Nanobody design against a Flavobacteriia thioesterase

Target sequence: MIEPLKLKVRFSDCDMMQHVNNAVYLNYFEEARIHYFRQILGIDWDWKREGILLRKNELEYLKPVFLHDPVEITVFLKHLGEKSFTLTYEVRVNQDLRTTGTSVLVCFDSSVMRSIPIPAKMREGLNRIPLLLEQ

Starting nanobody, numbered sequentially along the chain: DVQLVESGGGLVQPGGSLRLSCAASGDTFSIQRMGWYRQAPGKQRELVATITRKGRTYYADSVKGRFTISRDNAKNTVYLQMNSLRPEDTAVYYCNALALLPRGRPVEYWGQGTLVTVSS

The two are predicted to dock like this:
Amino acid sequence: MIEPLKLKVRFSDCDMMQHVNNAVYLNYFEEARIHYFRQILGIDWDWKREGILLRKNELEYLKPVFLHDPVEITVFLKHLGEKSFTLTYEVRVNQDLRTTGTSVLVCFDSSVMRSIPIPAKMREGLNRIPLLLEQ
Amino acid sequence: DVQLVESGGGLVQPGGSLRLSCAASGDTFSIQRMGWYRQAPGKQRELVATITRKGRTYYADSVKGRFTISRDNAKNTVYLQMNSLRPEDTAVYYCNALALLPRGRPVEYWGQGTLVTVSS
Repeated sequence: MIEPLKLKVRFSDCDMMQHVNNAVYLNYFEEARIHYFRQILGIDWDWKREGILLRKNELEYLKPVFLHDPVEITVFLKHLGEKSFTLTYEVRVNQDLRTTGTSVLVCFDSSVMRSIPIPAKMREGLNRIPLLLEQ
Repeated sequence: DVQLVESGGGLVQPGGSLRLSCAASGDTFSIQRMGWYRQAPGKQRELVATITRKGRTYYADSVKGRFTISRDNAKNTVYLQMNSLRPEDTAVYYCNALALLPRGRPVEYWGQGTLVTVSS
């Protein structure tokens, strides 16, 4: 079973308003991606030859997240293409939705600087991630 | 809650066929995806095939072209037609359902498994 990311907000994550800085959510999304990919690919995956390149992020800040909040980040699969996929993130504190995000990622071989089809094992793992229903 | 009950496992010779069924009951409207996993002795559980509520399918490379997943929405049942079976297909096959609870929280449900043995 793929488990969501749980983290505690750190002092360095926050602005003077004691809110999580808007840019820090991108780091949280990266942590969530790594956490999910370890569960679907393991720790020995060749990220150089069968990696991913971030193409686009979108964020919507609904409610603030504060220092020491217990954060849970759930990752959903929104779209699965041939070389790319779209993930959505839901950031919750005590099951209350605080922020959403979306990342478009392209599978990429950095040794030759070319996009590649989603590798078979990665495609298998992505099909284990929960689907987002828009309607 | 969702409950999943598998059936259709058994002993079959190489090259043979079996059809697995998975009947879902309970809060089936929350189900977004159903599928089959399998676990051979001493191996990790692996994804075999999935079908979404809209009918999109996925197959693992090891079974593509030999297995077909389908569903009957009226019966809330998902089928796995397994053709050209090989000894390496021997495993316990588990039905899986991915559901979204209120507030969008994902939950997975599992059946108890059905044994498929392919041997000469």

All structures and binding changes described here are computed predictions, not laboratory measurements.

1. Problem: The binder's Y58, in CDR2, lies against the target's helical residues R123, E124 and N127. Does changing Y to D at position 58 reduce predicted affinity? Solution: Yes, it reduces it, and the model cannot place the variant reliably. D probably loses the ring's broad contact while bringing a negative charge near the target's E124. The starting design remains the parent sequence.

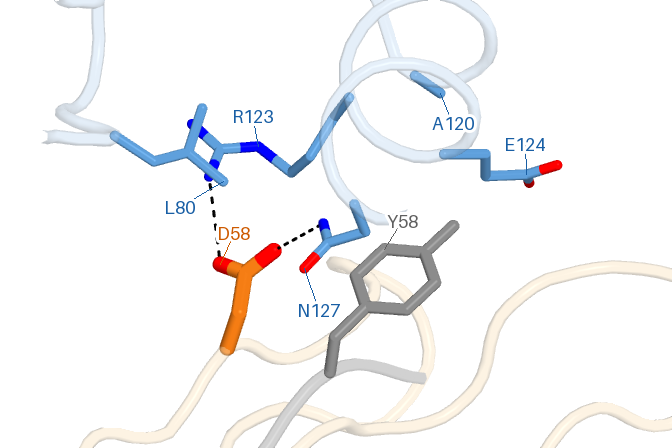
Y to D at position 58 near the target's R123, E124 and N127, with the old side chain gray, the new one orange and target residues blue. In every panel, a dashed line is a polar contact in that particular model; only those that persist from model to model count as bonds in the text.

2. Problem: In CDR1, R33 hydrogen-bonds to the target's backbone at N127, R128 and I129, and touches its R128 and L131. How does R to D at position 33 affect predicted binding? Solution: Very unfavourably, with no dependable complex emerging. R can donate several hydrogen bonds to backbone carbonyls, which the short, negative D would probably repel. The replacement is dropped.

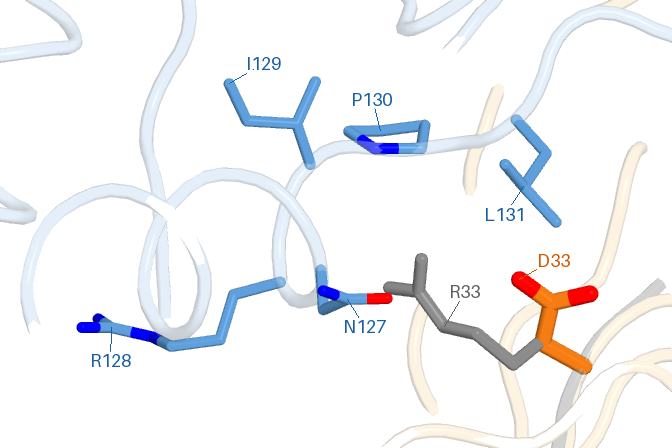
R to D at position 33, overlaid on the parent's pose, with target residues N127 to L131.

3. Problem: Q32, also in CDR1, rests on the target's L133. Is it correct that Q to N at position 32 outperforms the parent sequence in predicted binding? Solution: Correct, it does. N32 touches the target's P130 and hydrogen-bonds to the backbone of its L131, so the shorter amide seems better placed. The binder's L100 also gains the target's F76 and P130, while its L47 and P106 lose N127 and P130 respectively. This variant becomes the parent sequence.

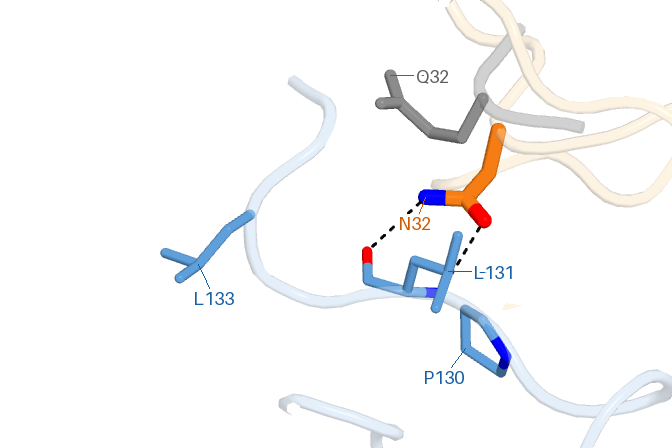
Q to N at position 32, with the target's P130, L131 and L133.

4. Problem: R33 now touches the target's N127 and hydrogen-bonds to its backbone at N127 and I129. Does R to Q at position 33 make the modelled binding better? Solution: No, it becomes far worse, and the binder's placement is uncertain. Q can donate hydrogen bonds, but probably lacks the reach and positive charge that suit this site. R33 stays.

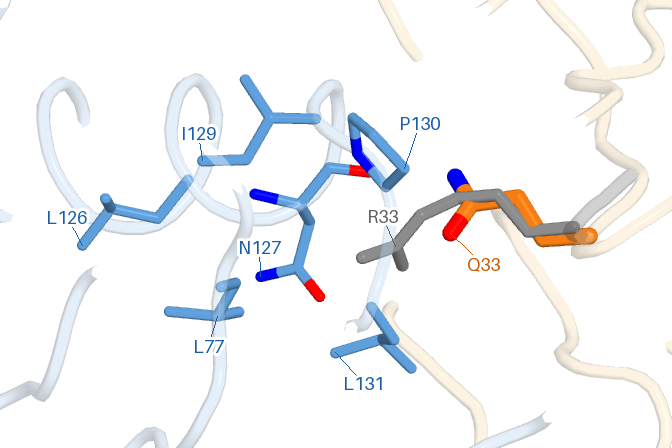
Superimposed on the parent's pose, R to Q at position 33 appears with the target's N127, I129 and L131.

5. Problem: L98, in CDR3, sits against the target's I129 and P130. Does L to N at position 98 lower the expected affinity? Solution: Yes, sharply, and no reliable arrangement is found. The short, polar N may give up nonpolar contact without reaching a hydrogen-bonding partner in return. The parent sequence is unchanged.

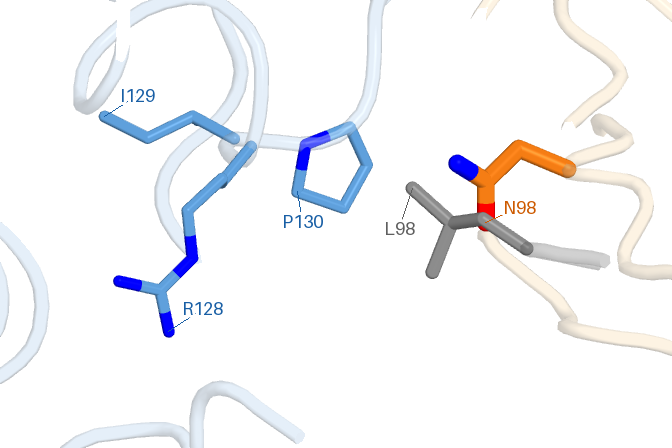
L to N at position 98, beside the target's R128, I129 and P130.

6. Problem: R53, in CDR2, contacts Q135, the target's last residue. What is the predicted effect of R to S at position 53? Solution: Strongly unfavourable. S53 only grazes the target's L133, and the target's P130 loses the binder's N32 while regaining its P106. A long, positive side chain may suit the acidic chain end around the target's E134. R53 is retained.

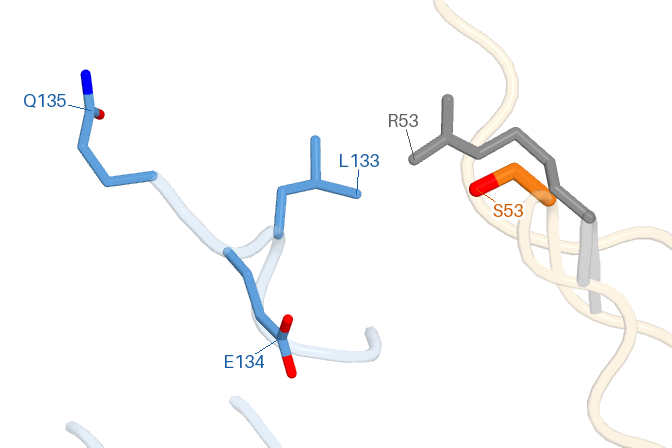
R to S at position 53, with the target's L133, E134 and Q135.

7. Problem: L98 still contacts the target's I129 and P130. Is it correct that L to D at position 98 is predicted to outperform the parent sequence? Solution: Incorrect, it underperforms. D98 scarcely reaches the target's P130, and the binder's N32 and L100 trade that residue for L133. The binder's P106 gains the target's F76, while its R103 loses Q95. A short, charged group probably suits this nonpolar spot poorly, though the contacts do not explain why D costs less than N. The replacement is discarded.

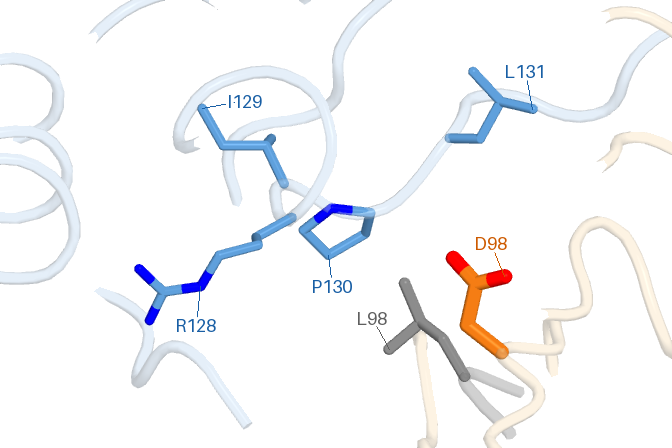
L to D at position 98, with target residues R128 to L131.

8. Problem: R53 reaches the target's Q135. Does R to H at position 53 improve predicted binding? Solution: No, it is much worse, and the model settles on no trustworthy complex. H is shorter than R and mostly uncharged, so this result, like step 6, suggests that reach or charge matters. The parent sequence stands.

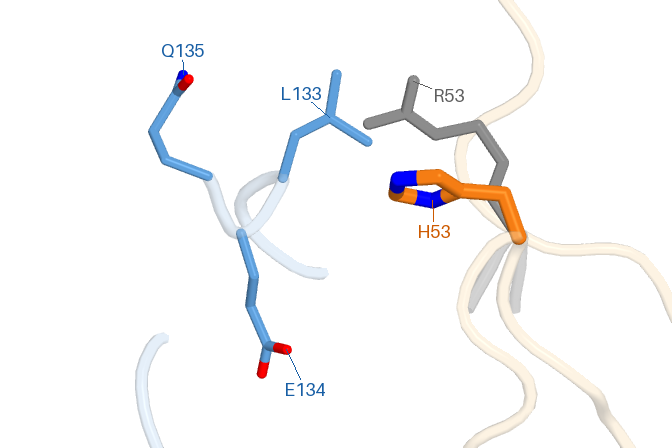
R to H at position 53, near the target's L133, E134 and Q135.

9. Problem: E108, in CDR3, touches the target's M1 and hydrogen-bonds to its backbone. Does E to I at position 108 reduce computed affinity? Solution: Yes, greatly, leaving the binding geometry uncertain. The I side chain cannot form hydrogen bonds, and any attraction to the target's positive amino terminus is presumably lost too. E108 is kept.

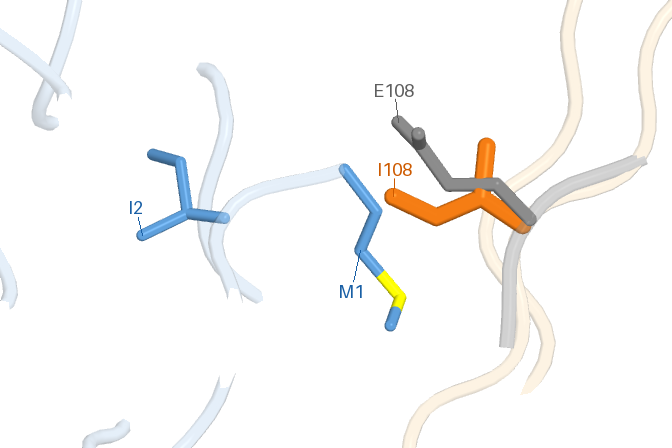
E to I at position 108, laid onto the parent's pose, with the target's M1 and I2.

10. Problem: T52, in CDR2, touches the target's L131 and E134 and hydrogen-bonds to the latter. How does T to V at position 52 affect modelled binding? Solution: It suffers badly, and the variant cannot be positioned with confidence. V has nearly the shape of T but no hydroxyl, which suggests that the polar group matters here. T52 remains.

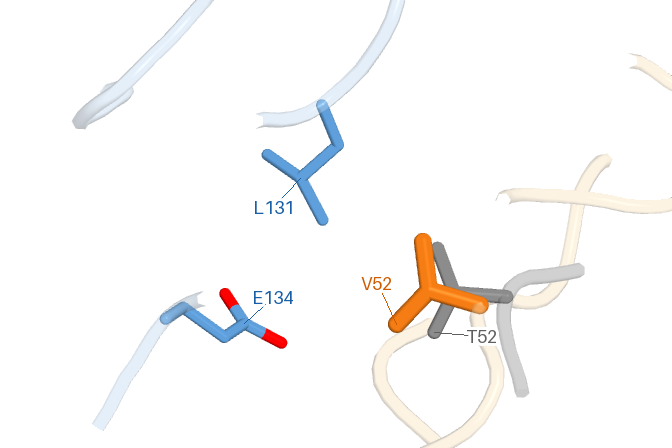
T to V at position 52, with the target's L131 and E134.

11. Problem: L100, in CDR3, lies on the target's F76 and P130. Is it correct that L to Y at position 100 beats the parent sequence in predicted binding? Solution: Incorrect, it falls far short and yields no reliable complex. A rigid ring with a polar tip may fit this nonpolar patch less easily than L. The replacement is not carried forward.

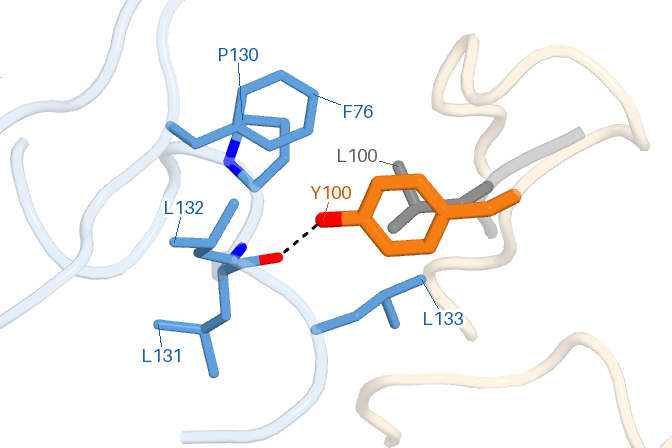
L to Y at position 100, with the target's F76 and P130 to L133.

12. Problem: V107, in CDR3, only brushes the target's M1. Does V to F at position 107 make predicted binding better? Solution: No, it stays about the same. F107 makes equally little contact, although the binder's Y58 picks up the target's R123. This position probably lies too near the edge for extra bulk to matter. The parent sequence keeps V107.

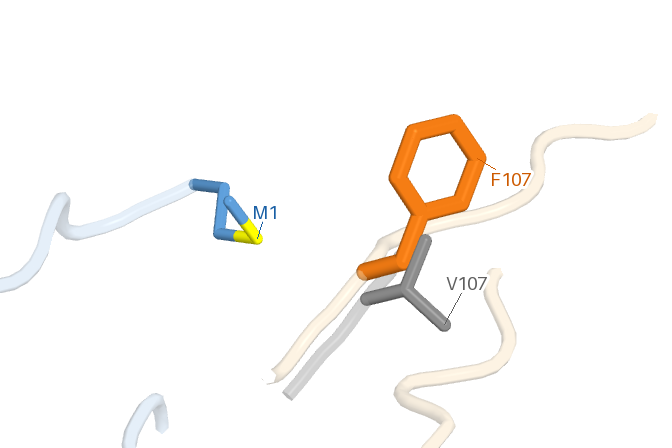
V to F at position 107, next to the target's M1.

13. Problem: P106, in CDR3, rests against the target's P4 and T74. Does P to T at position 106 reduce the expected affinity? Solution: Yes, it does. The binder shifts, and the T106 backbone hydrogen-bonds to that of the target's I2. The binder's R33 and Q44 gain hydrogen bonds to the target's N127 and K121. However, the binder's Y58 trades the target's E124 and N127 for R123, and its R103 loses a backbone bond to R92. The rigid P may hold the loop in a better register, and it stays.

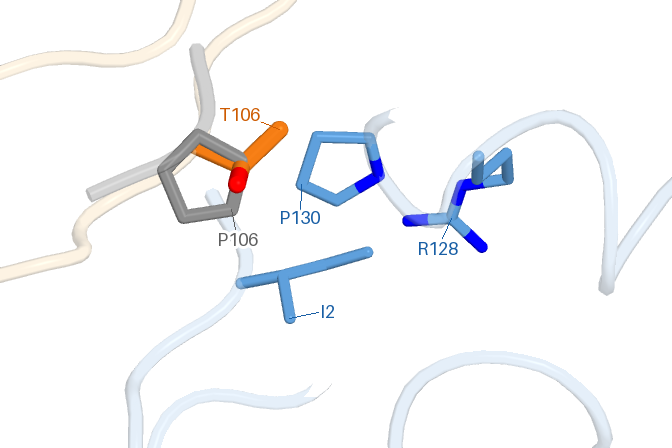
P to T at position 106, with the old binder laid onto the new pose and the target's I2, R128 and P130 drawn.

14. Problem: L98 lies against the target's I129 and P130. What is the predicted effect of L to Q at position 98? Solution: Strongly favourable. Q98 keeps contact with the target's P130 and hydrogen-bonds to the backbone of its L131. The binder's L100 moves from the target's P130 onto L132 and L133, its Y58 gains R123, and its N32 and R103 lose P130 and Q95 respectively. One carbon longer than N or D, Q probably has the reach to both pack and bond. This variant becomes the parent sequence.

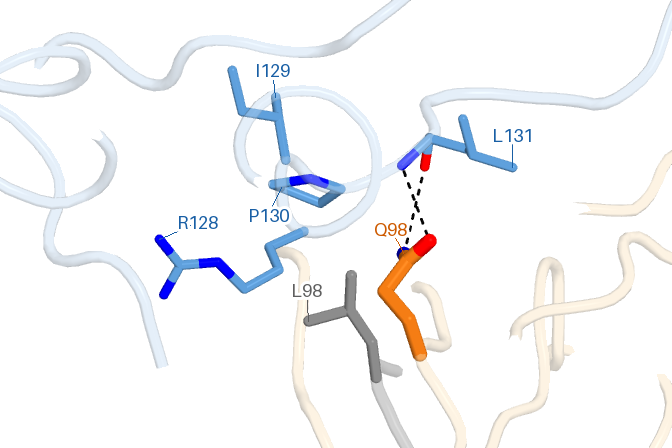
L to Q at position 98, alongside target residues R128 to L131.

15. Problem: L100 now nestles against the target's L132 and L133. Is it correct that L to W at position 100 outperforms the parent sequence in modelled binding? Solution: Incorrect, it does worse. W100 keeps both neighbours and adds the target's F76, but the binder's N32 no longer packs against the target's L131. As with Y, the ring may be too bulky, here disturbing a nearby contact. L100 is retained.

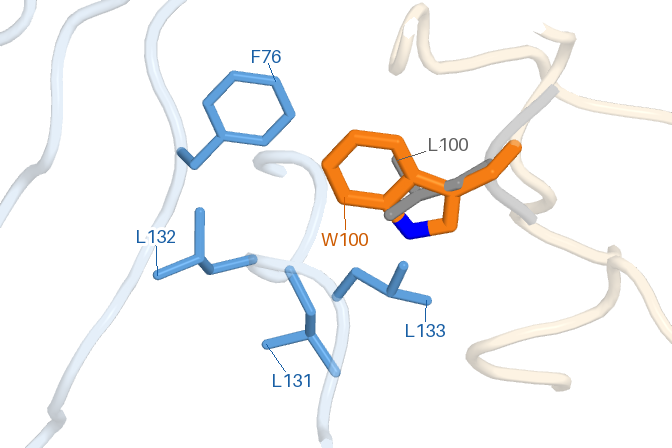
L to W at position 100, with the target's F76, L131, L132 and L133.

16. Problem: T50, in CDR2, makes only glancing contact with the target's N127. Does T to I at position 50 improve computed binding? Solution: No, it is essentially unchanged. I50 does pack against that residue, but a nonpolar contact with a polar side chain probably offers little. The parent sequence keeps T50.

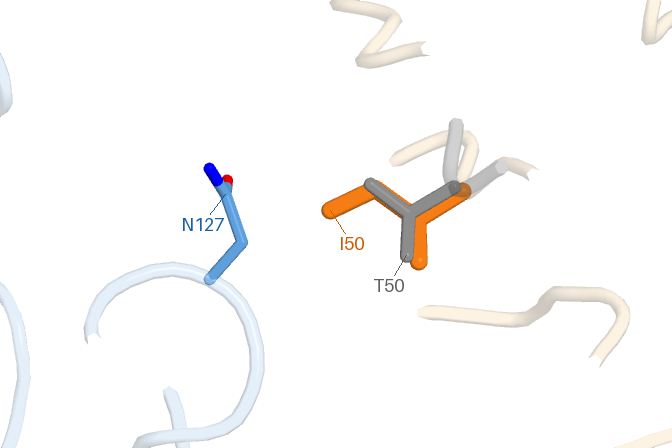
T to I at position 50, beside the target's N127.

17. Problem: In this parent sequence, T52 touches only the target's L131. Does T to Y at position 52 reduce predicted affinity? Solution: Yes, severely, and no dependable placement emerges. Y has a hydroxyl but holds it much farther out on a large ring. Together with step 10, this suggests that the site needs something both small and polar. The replacement is dropped.

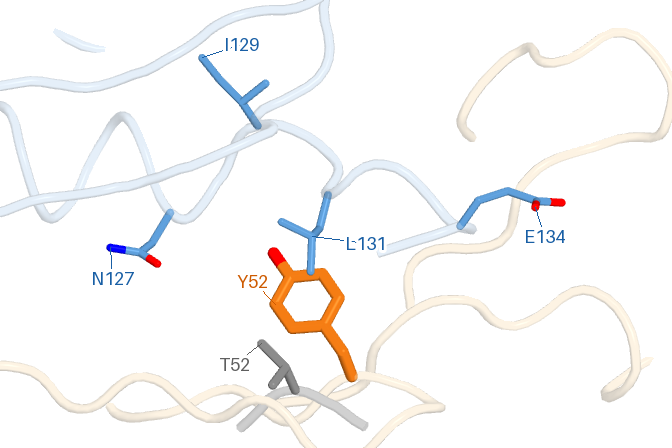
T to Y at position 52, with the target's N127, I129, L131 and E134.

The best design comes from step 14 and carries Q to N at position 32 and L to Q at position 98. It is predicted to bind far better than the starting design, with a confidently modelled interface.

Final sequence: DVQLVESGGGLVQPGGSLRLSCAASGDTFSINRMGWYRQAPGKQRELVATITRKGRTYYADSVKGRFTISRDNAKNTVYLQMNSLRPEDTAVYYCNAQALLPRGRPVEYWGQGTLVTVSS

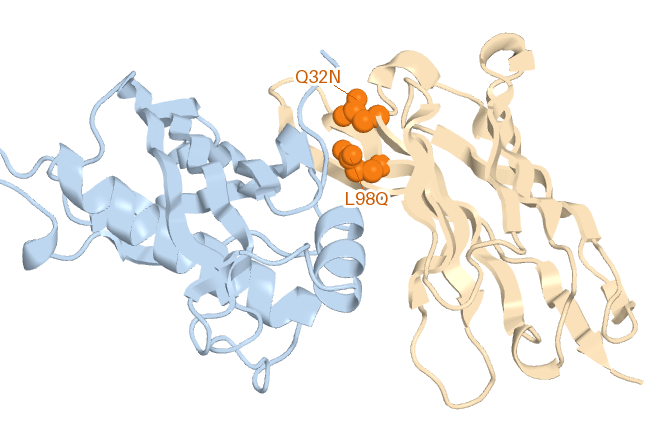
The final complex, with the target pale blue, the binder pale orange and the side chains that differ from the start as orange spheres.

Against this target, the predictions favour a binder that hydrogen-bonds to the backbone from N127 to L131 and packs against the nonpolar residues around it. The binder's R33 bonds to the target's N127, R128 and I129, while its N32 and Q98 both bond to L131. Amide length matters, with N preferred to Q at position 32 and Q strongly preferred to N at position 98.

Around these bonds, the predictions favour the binder's Y58 against the target's helix at R123, E124 and N127, its small, polar T52 beside L131, and its aliphatic L100 on L132 and L133. They also favour a rigid P106 against the target's T74, F76 and P130, an acidic E108 near its M1, and a long, basic residue at binder position 53, although R53 has no clear contact in the final model. The binder's Y37, L47, K54 and R103 also meet the target but are untested.

In the binder, the predictions argue against shortening R33 or R53, placing D at 58 or 98, removing the polarity of T52 or E108, loosening the loop at P106, and putting large rings at 52 or 100. Extra nonpolar bulk at 50 or 107 brings no predicted gain.